The target is a BrnT family toxin from Acidobacteriota, possibly a single domain of it, with the sequence: MKFEWDATNVSHIARHKVTPDEAEQALRNDPFDLCYEMVGGEERWTSIGHADNLRVLLLVWTLRGEEVVRVVTARGASKTAGRVYLREKGFGL

The starting design is a minibinder of 89 residues: METEMERRERIFEMMFSAIVKEIAEIGDEASKKFLEQLEKIKKEIEKIEDDEERMRKKVKLLSFVAYVLESGYDLSKIDEEEIEEFINQ

Predicted complex (target, then binder):
């Protein structure tokens, strides 16, 4: 899985204190896919996943080509929604 | 065996319930009215027969609530029409 980062999407997720590394980790750590939509001819998926330090993120992403992921936006899940996610992943909280 | 859509619905319900509890802990009249509006809209979304459209709107509802809580927006200023406009984008 490869990622497309530029100043635009890096700055978008930085507003929610999310780094590219955290977003990549969340999408690599077997996230839960929540929904799919078509926006202006672009496919978008929404997922919830965790960074390696167990920070839980809500992410919107798209595909640029066959193997390149572009994160459109990402933000931290609420404290209680994050606990629900971690319990479902088997982290015993 | 649970299907992928059943899993998405279950995860939404668990997250929505957790957020409702978080808002209920505020305990004021504005938060109570906001919760009533959320539940009403959630029930309307549940009537949608198309699974993908239903889940898309449920995710937008969660996103709206997360935005409101993160920004510290005044809950007394939010009405049902604003919520519906957000989820129907």
């Amino acid at each position: 899985m490869k990622f497309e980062w530029d100043a635009t999407n890096v700055s978008h997720i930085a507003r929610h204190k999310v780094t590219p590394d955290e977003a990549e980790q969340a999408l690599r750590n077997d996230p839960f896919d929540l929904c799919y939509e078509m926006v202006g001819g672009e496919e978008r998926w929404t997922s919830i996943g965790h960074a390696d330090n167990l920070r839980v993120l809500l992410l919107v992403w798209t595909l640029r080509g066959e193997e390149v992921v572009r994160v459109v936006t990402a933000r931290g899940a609420s404290k209680t929604a994050g606990r629900v996610y971690l319990r479902e992943k088997g982290f015993g909280l | 065996m649970e299907t992928e859509m059943e899993r998405r619905e279950r995860i939404f319900e668990m997250m929505f319930s957790a957020i409702v509890k978080e808002i209920a802990e505020i305990g004021d009249e504005a938060s109570k009215k906001f919760l009533e509006q959320l539940e009403k809209i959630k029930k309307e979304i549940e009537k949608i027969e198309d699974d993908e459209e239903r889940m898309r709107k449920k995710v937008k509802l969660l996103s709206f609530v997360a935005y409101v809580l993160e920004s510290g927006y005044d809950l007394s200023k939010i009405d049902e029409e604003e919520i519906e406009e957000f989820i129907n984008q």

The site on the target combines strand residues (F32 to E37, T46, I48, L58, R75 and G76), a loop at A77 and S78, and a helical stretch that includes K79, T80, A81, V84 and E88. The binder meets it with its first and third helices. Helix 1 runs from target F32 to T80, while helix 3 lies against target L34, C35 and T46 and forms salt bridges with E37 and R75. All structures and binding outcomes described here are computational predictions, and none has been measured. Each variant is compared with the baseline, the best design up to that point.

The first variant carries E4→I in helix 1, where the glutamate only grazes target D33. It outperforms the starting design in silico by a wide margin and becomes the baseline. The isoleucine is just as peripheral, but binder R8 gains a salt bridge with D33 and packing against target C35, and binder I19 reaches T80, while some packing on target V84 and T46 is lost. Removing a negative charge beside D33 probably relieves repulsion and frees the aspartate to pair with R8.

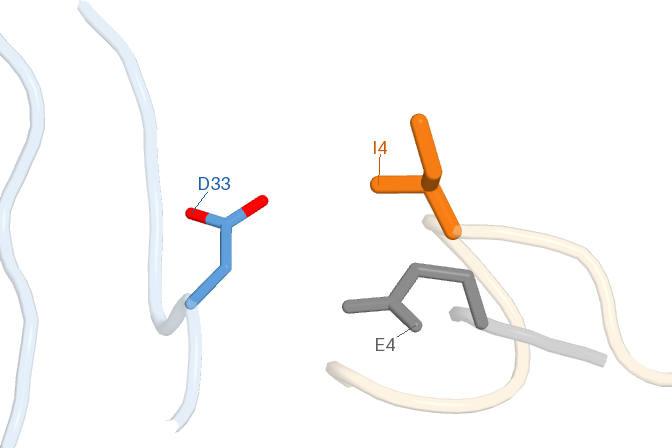
E4→I beside target D33, with the old side chain in gray, the new one in orange and the target in blue. These views use one predicted model apiece and draw its polar contacts as dashes; the discussion ignores those that don't recur across predictions.

The next variant combines R7→K and E52→D. Binder R7 rests on target F32, and E52, in helix 3, on target Y36. The pair comes out ahead in the prediction, and both mutations are carried forward. Each new residue keeps its predecessor's charge and partner, and binder M55 now touches target C35. Shorter side chains may let the helices settle closer, although this comparison cannot divide the credit.

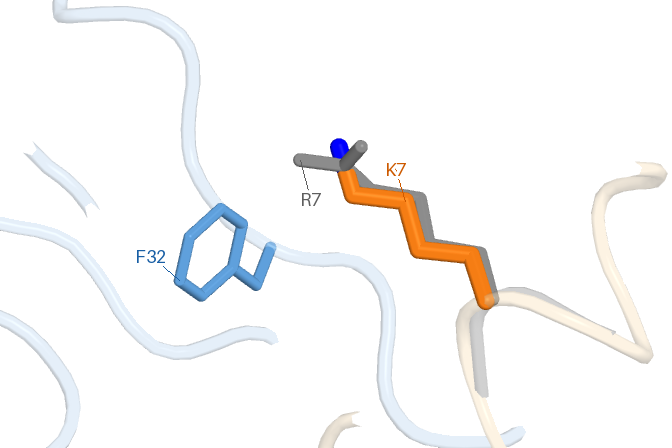
R7→K and target F32.

R8→Q, M14→E and E70→Q are then made together. In the baseline, R8 lies along target D33, L34 and C35 and pairs with the D33 carboxylate, M14 touches target E88, and E70 contacts target S78 and hydrogen-bonds to the K79 backbone. The combination is predicted to be severely damaging. No reliable binding pose emerges, so there are no new contacts to inspect. Losing a salt bridge and placing an acid near E88 are plausible costs, but any of the mutations could be responsible.

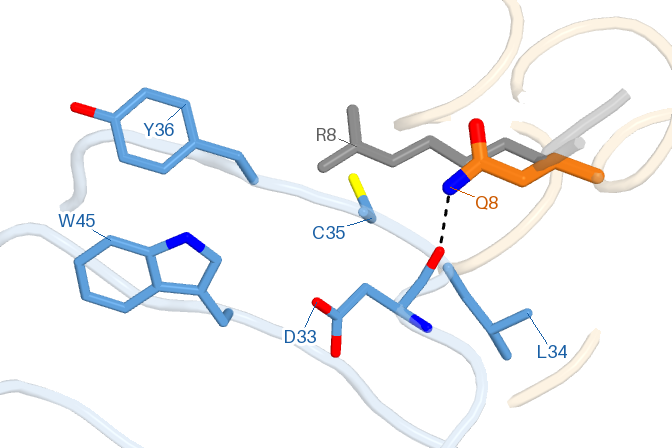
R8→Q with target D33, L34, C35, Y36 and W45.

D52→E restores the original residue at the position that contacts target Y36, leaving K7 in place. This variant underperforms in silico. Glutamate still meets Y36, but the contact between binder M55 and target C35 disappears. Aspartate therefore contributes in its own right, perhaps because its shorter side chain suits the spacing between helix 3 and the strand.

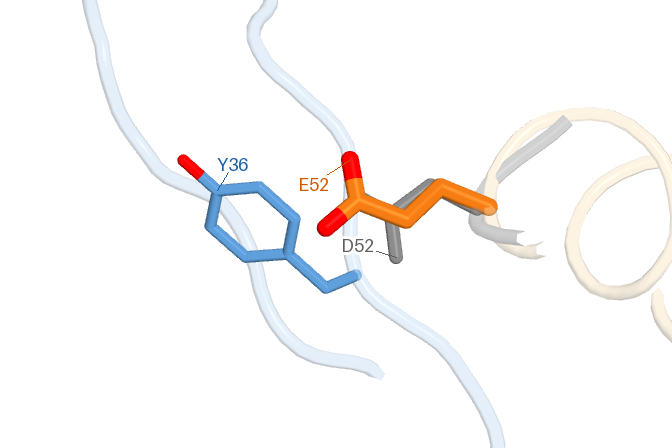
D52→E and target Y36.

The same region is altered by K7→M and D52→I, replacing the charged residues that lie on target F32 and Y36. The variant falls far behind in the prediction, and its placement on the target is uncertain. Hydrophobic side chains might seem natural partners for aromatic rings, but these positions may be exposed enough to need polar ends. The two effects cannot be separated.

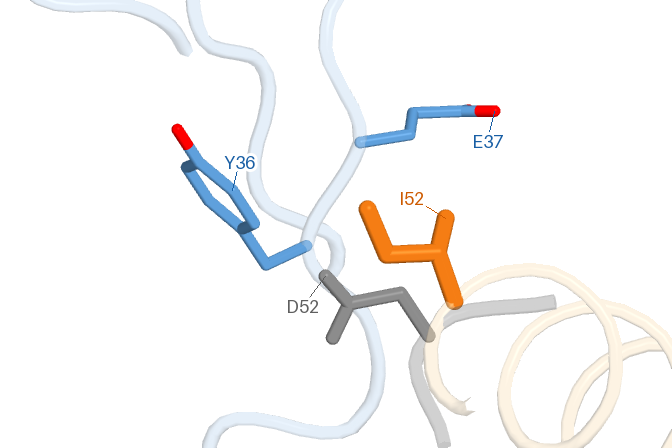
D52→I with target Y36 and E37.

Another variant pairs I11→L with E22→Y. Binder I11 sits against target F32 and L34, and E22 hydrogen-bonds to target T80. Together the mutations are predicted to be highly damaging, and no dependable complex is obtained. Leucine shifts the branch point of a packed side chain, while tyrosine substitutes a bulky ring for a carboxylate, and either change could disturb helix 1.

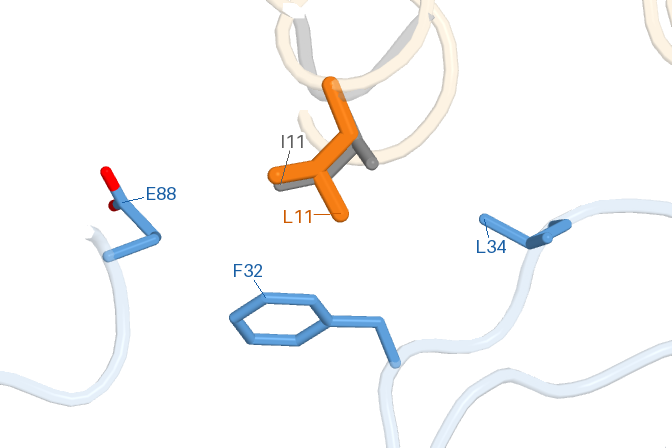
I11→L with target F32, L34 and E88, the variant overlaid on the baseline pose.

I11→L appears again with I4→N and E22→L, so the light contact with target D33 is altered along with those to F32, L34 and T80. This variant underperforms heavily in silico, again without a well-defined pose. A leucine at position 22 cannot form a side-chain hydrogen bond to T80. However, this variant and the previous one both change I11 and E22, so neither identifies the sensitive position.

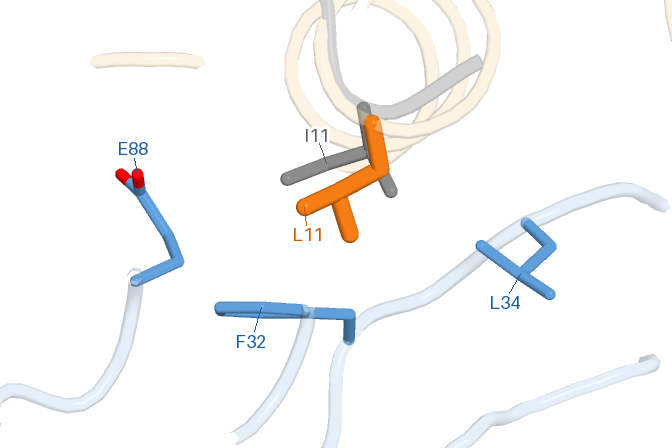
I11→L from the triple variant, superimposed on the baseline pose near target F32, L34 and E88.

E70→Q is next made alone, removing the charge from the residue that touches target S78 and the K79 backbone. It comes out far behind in the prediction. The glutamine bonds instead to the backbone of target G76 and A77. Elsewhere, binder R8 trades its packing on D33 and C35 for contact with F32 and hydrogen bonds to the D33 and L34 backbone, and binder D52 leaves Y36. The binder appears to shift, and in this setting the new bonds seem not to repay what is lost. This mutation may alone account for the earlier result with R8→Q and M14→E.

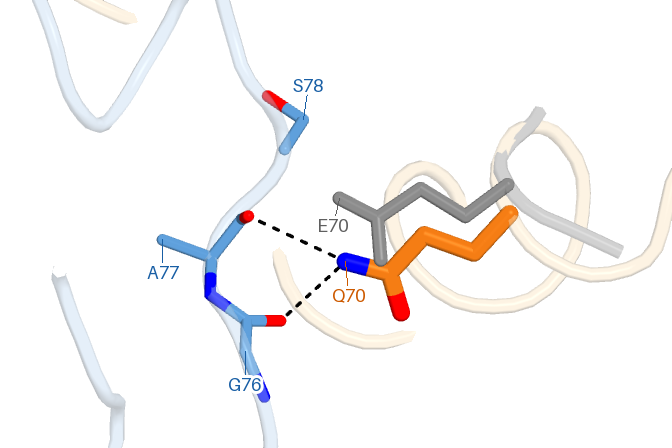
E70→Q with target G76, A77 and S78, the baseline binder laid onto the variant's pose.

The following variant combines A66→N, Y67→A and E70→Q in helix 3. A66 only brushes target S78, Y67 has no consistent partner, and E70 contacts S78 and K79 as before. The set is predicted to be advantageous and becomes the baseline. N66 packs against target L58 and A77 and hydrogen-bonds to the backbone of G76 and S78. A67 meets target R75, and Q70 lies along R75 to S78, bonding to the G76 backbone. Binder R8 again moves to F32 and the strand backbone, this time giving up its salt bridge.

Amide side chains can both donate and accept hydrogen bonds, which suits exposed backbone, and removing the tyrosine may let the helix approach it. Since E70→Q alone is strongly disfavored, its effect evidently depends on one or both neighboring mutations.

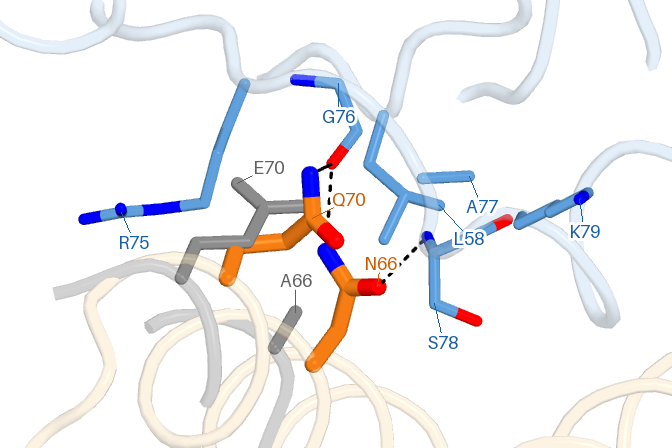
E70→Q and A66→N with target L58 and R75 to K79, the previous binder laid onto the variant's pose.

On this baseline, I11→L is combined with S63→M. I11 now touches target F32, L34 and E88, whereas S63 makes no persistent contact. The pair is predicted to be tolerated, without a clear gain, and is not retained. L11 keeps F32 and E88 but loses L34, and M63 just reaches target T46 and V60. Binder M15 gains target V84, while Q70 loses R75. That leucine is acceptable here casts suspicion on the earlier E22 substitutions, although those were made on a different baseline.

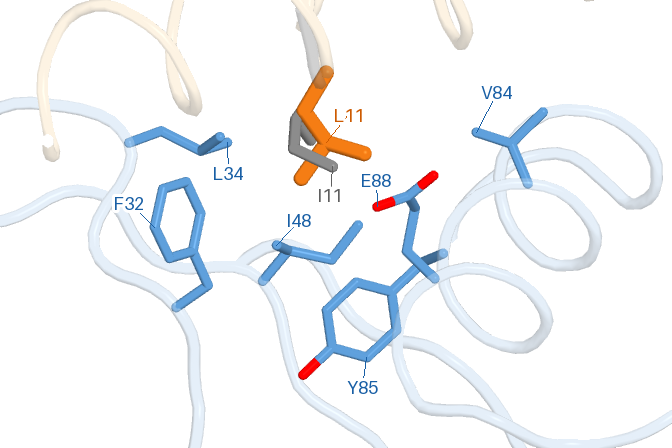
I11→L among target F32, L34, I48, V84, Y85 and E88.

I19→V shortens a side chain that rests on target A81. The variant finishes level in the prediction, and the baseline stands. Valine only skims S78 and A81. Binder A18 and L69 pick up contacts with those target residues, while A18 loses its backbone hydrogen bond to T80 and Q70 its packing on S78. These small exchanges appear to cancel.

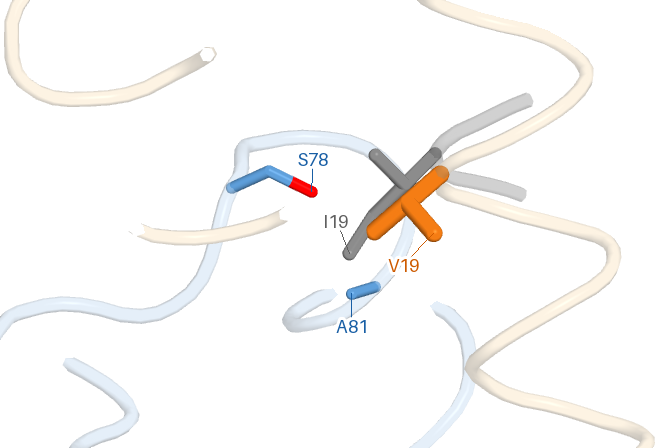
I19→V with target S78 and A81.

A18→L enlarges the adjacent residue, which packs against target T80 and V84 and hydrogen-bonds to T80 through its backbone. The mutation is predicted to be very damaging. Leucine retains only the packing on T80. Although binder M15 gains V84, it loses I48, I19 loses A81, and E22 loses a hydrogen bond to target S78. Losses on both sides of the mutation suggest that the larger side chain props helix 1 away from the target.

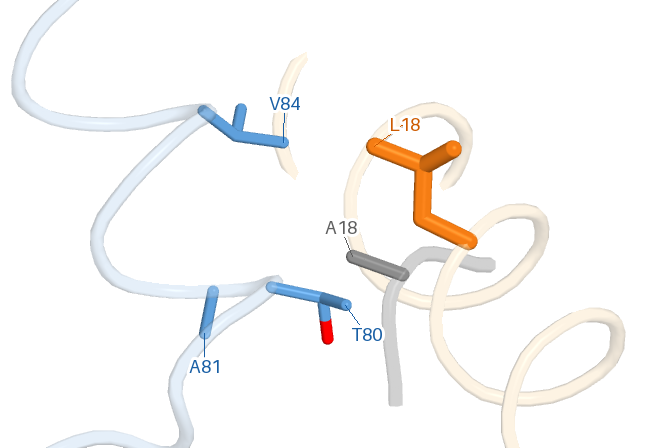
A18→L against target T80, A81 and V84.

S63→M is then made by itself, at a serine with no stable target partner. It performs about as well as the baseline in silico and is left out. Methionine makes only glancing contact with target T46 and V60, and the rest of the interface is unchanged. There seems to be room here, but little reward for occupying it this way.

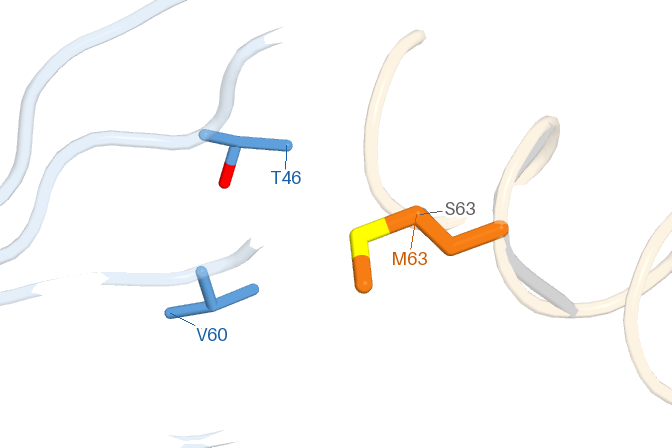
S63→M near target T46 and V60.

R8→Q, A18→G and I19→V are introduced together. R8 packs on target F32 and L34 and bonds to the D33 and L34 backbone, A18 meets T80 and V84, and I19 meets A81. The variant comes out behind in the prediction. Q8 preserves the backbone bonds but loses F32, and G18 keeps its bond to T80 without the packing. V19 also bonds to T80 through its backbone. Binder M15 and E22 gain contacts along the target helix, while R56 loses C35. Because I19→V alone is neutral, the likelier costs are the lost packing at positions 8 and 18 and glycine's poor helix propensity.

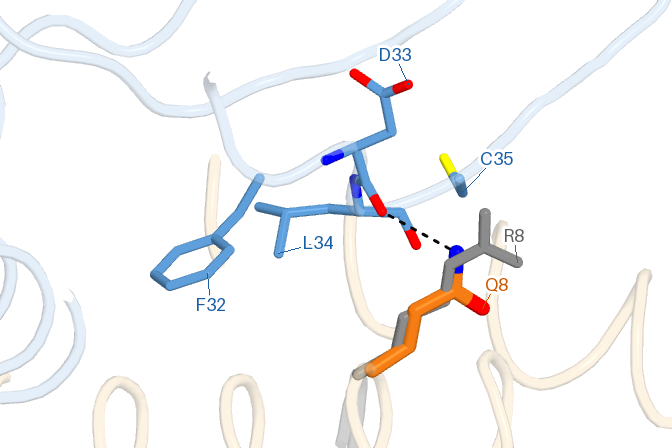
R8→Q with target F32, D33, L34 and C35.

L69→I changes a residue that lies at the margin of target S78. The swap is predicted to be tolerated but offers no advantage, so leucine stays. Isoleucine makes the same faint contact, and binder Q70 loses its packing on R75. Side-chain shape probably matters little at so peripheral a position.

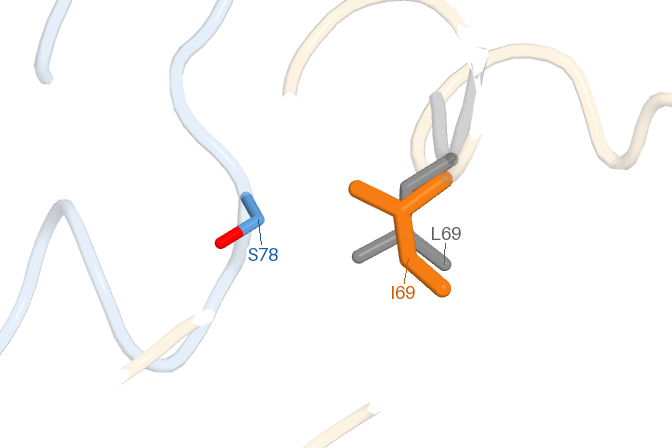
L69→I beside target S78.

M14→E and M15→L replace methionines that pack, respectively, on target V84 and on target I48 and A81. The prediction places this variant about even with the baseline, which is kept. E14 gives up V84 and lies near the like charge of target E88, whereas L15 keeps I48 and A81 and adds V84. Binder R56 loses C35. The leucine's packing may offset the glutamate's cost, though neither mutation is tested alone.

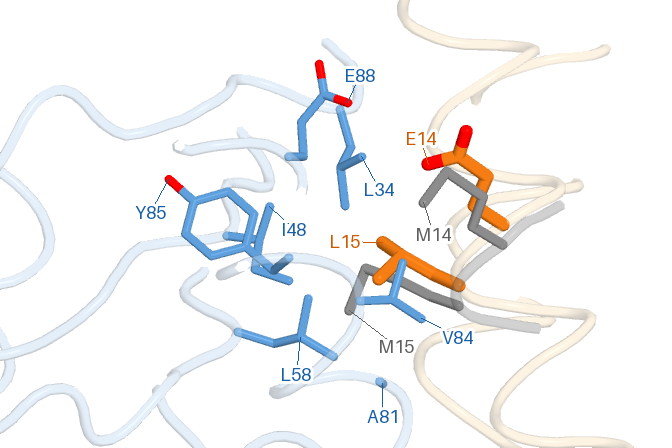
M15→L and M14→E with target L34, I48, L58, A81, V84, Y85 and E88.

The best design overall carries E4→I, R7→K, E52→D, A66→N, Y67→A and E70→Q. It far outperforms the starting design in silico, and its interface is modelled with confidence. Its sequence is: METIMEKRERIFEMMFSAIVKEIAEIGDEASKKFLEQLEKIKKEIEKIEDDDERMRKKVKLLSFVNAVLQSGYDLSKIDEEEIEEFINQ

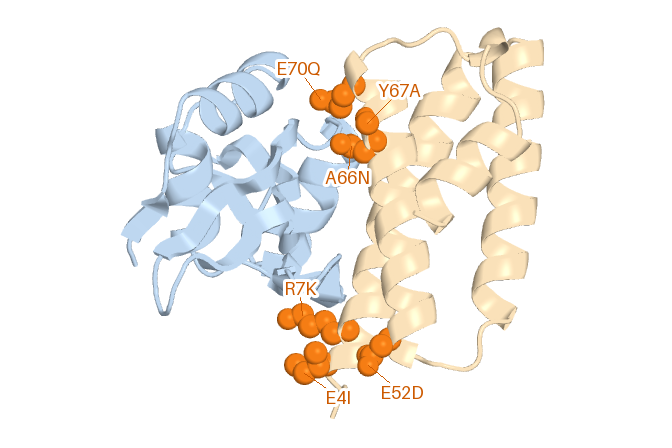
The final complex, with the target in pale blue, the binder in pale orange and the side chains that differ from the start as orange spheres.

Against this target, the predictions favor a hydrophobic face on helix 1, with I11 and M15 covering target F32, L34, I48 and A81, and a small alanine at position 18 against T80 and V84. Conservative hydrophobic swaps at positions 11, 15 and 19 can be accommodated. Polar residues border this face: K7 and R8 on the target's F32 to L34 strand, R10 paired with E88, and E22 bonded to S78 and T80. On helix 3, V59 packs on the target strands, K60 pairs with E37, and aspartate is preferred to glutamate at position 52. The target backbone from G76 to S78 is best met by amides at positions 66 and 70, together with alanine at 67. The predictions argue against an acid at position 4 beside target D33, a bulky residue at 18, and glutamine at 70 without the neighboring changes. Less certainly, since these come only from combined mutations, they also disfavor replacing E22, or K7 and D52 together, with hydrophobic residues.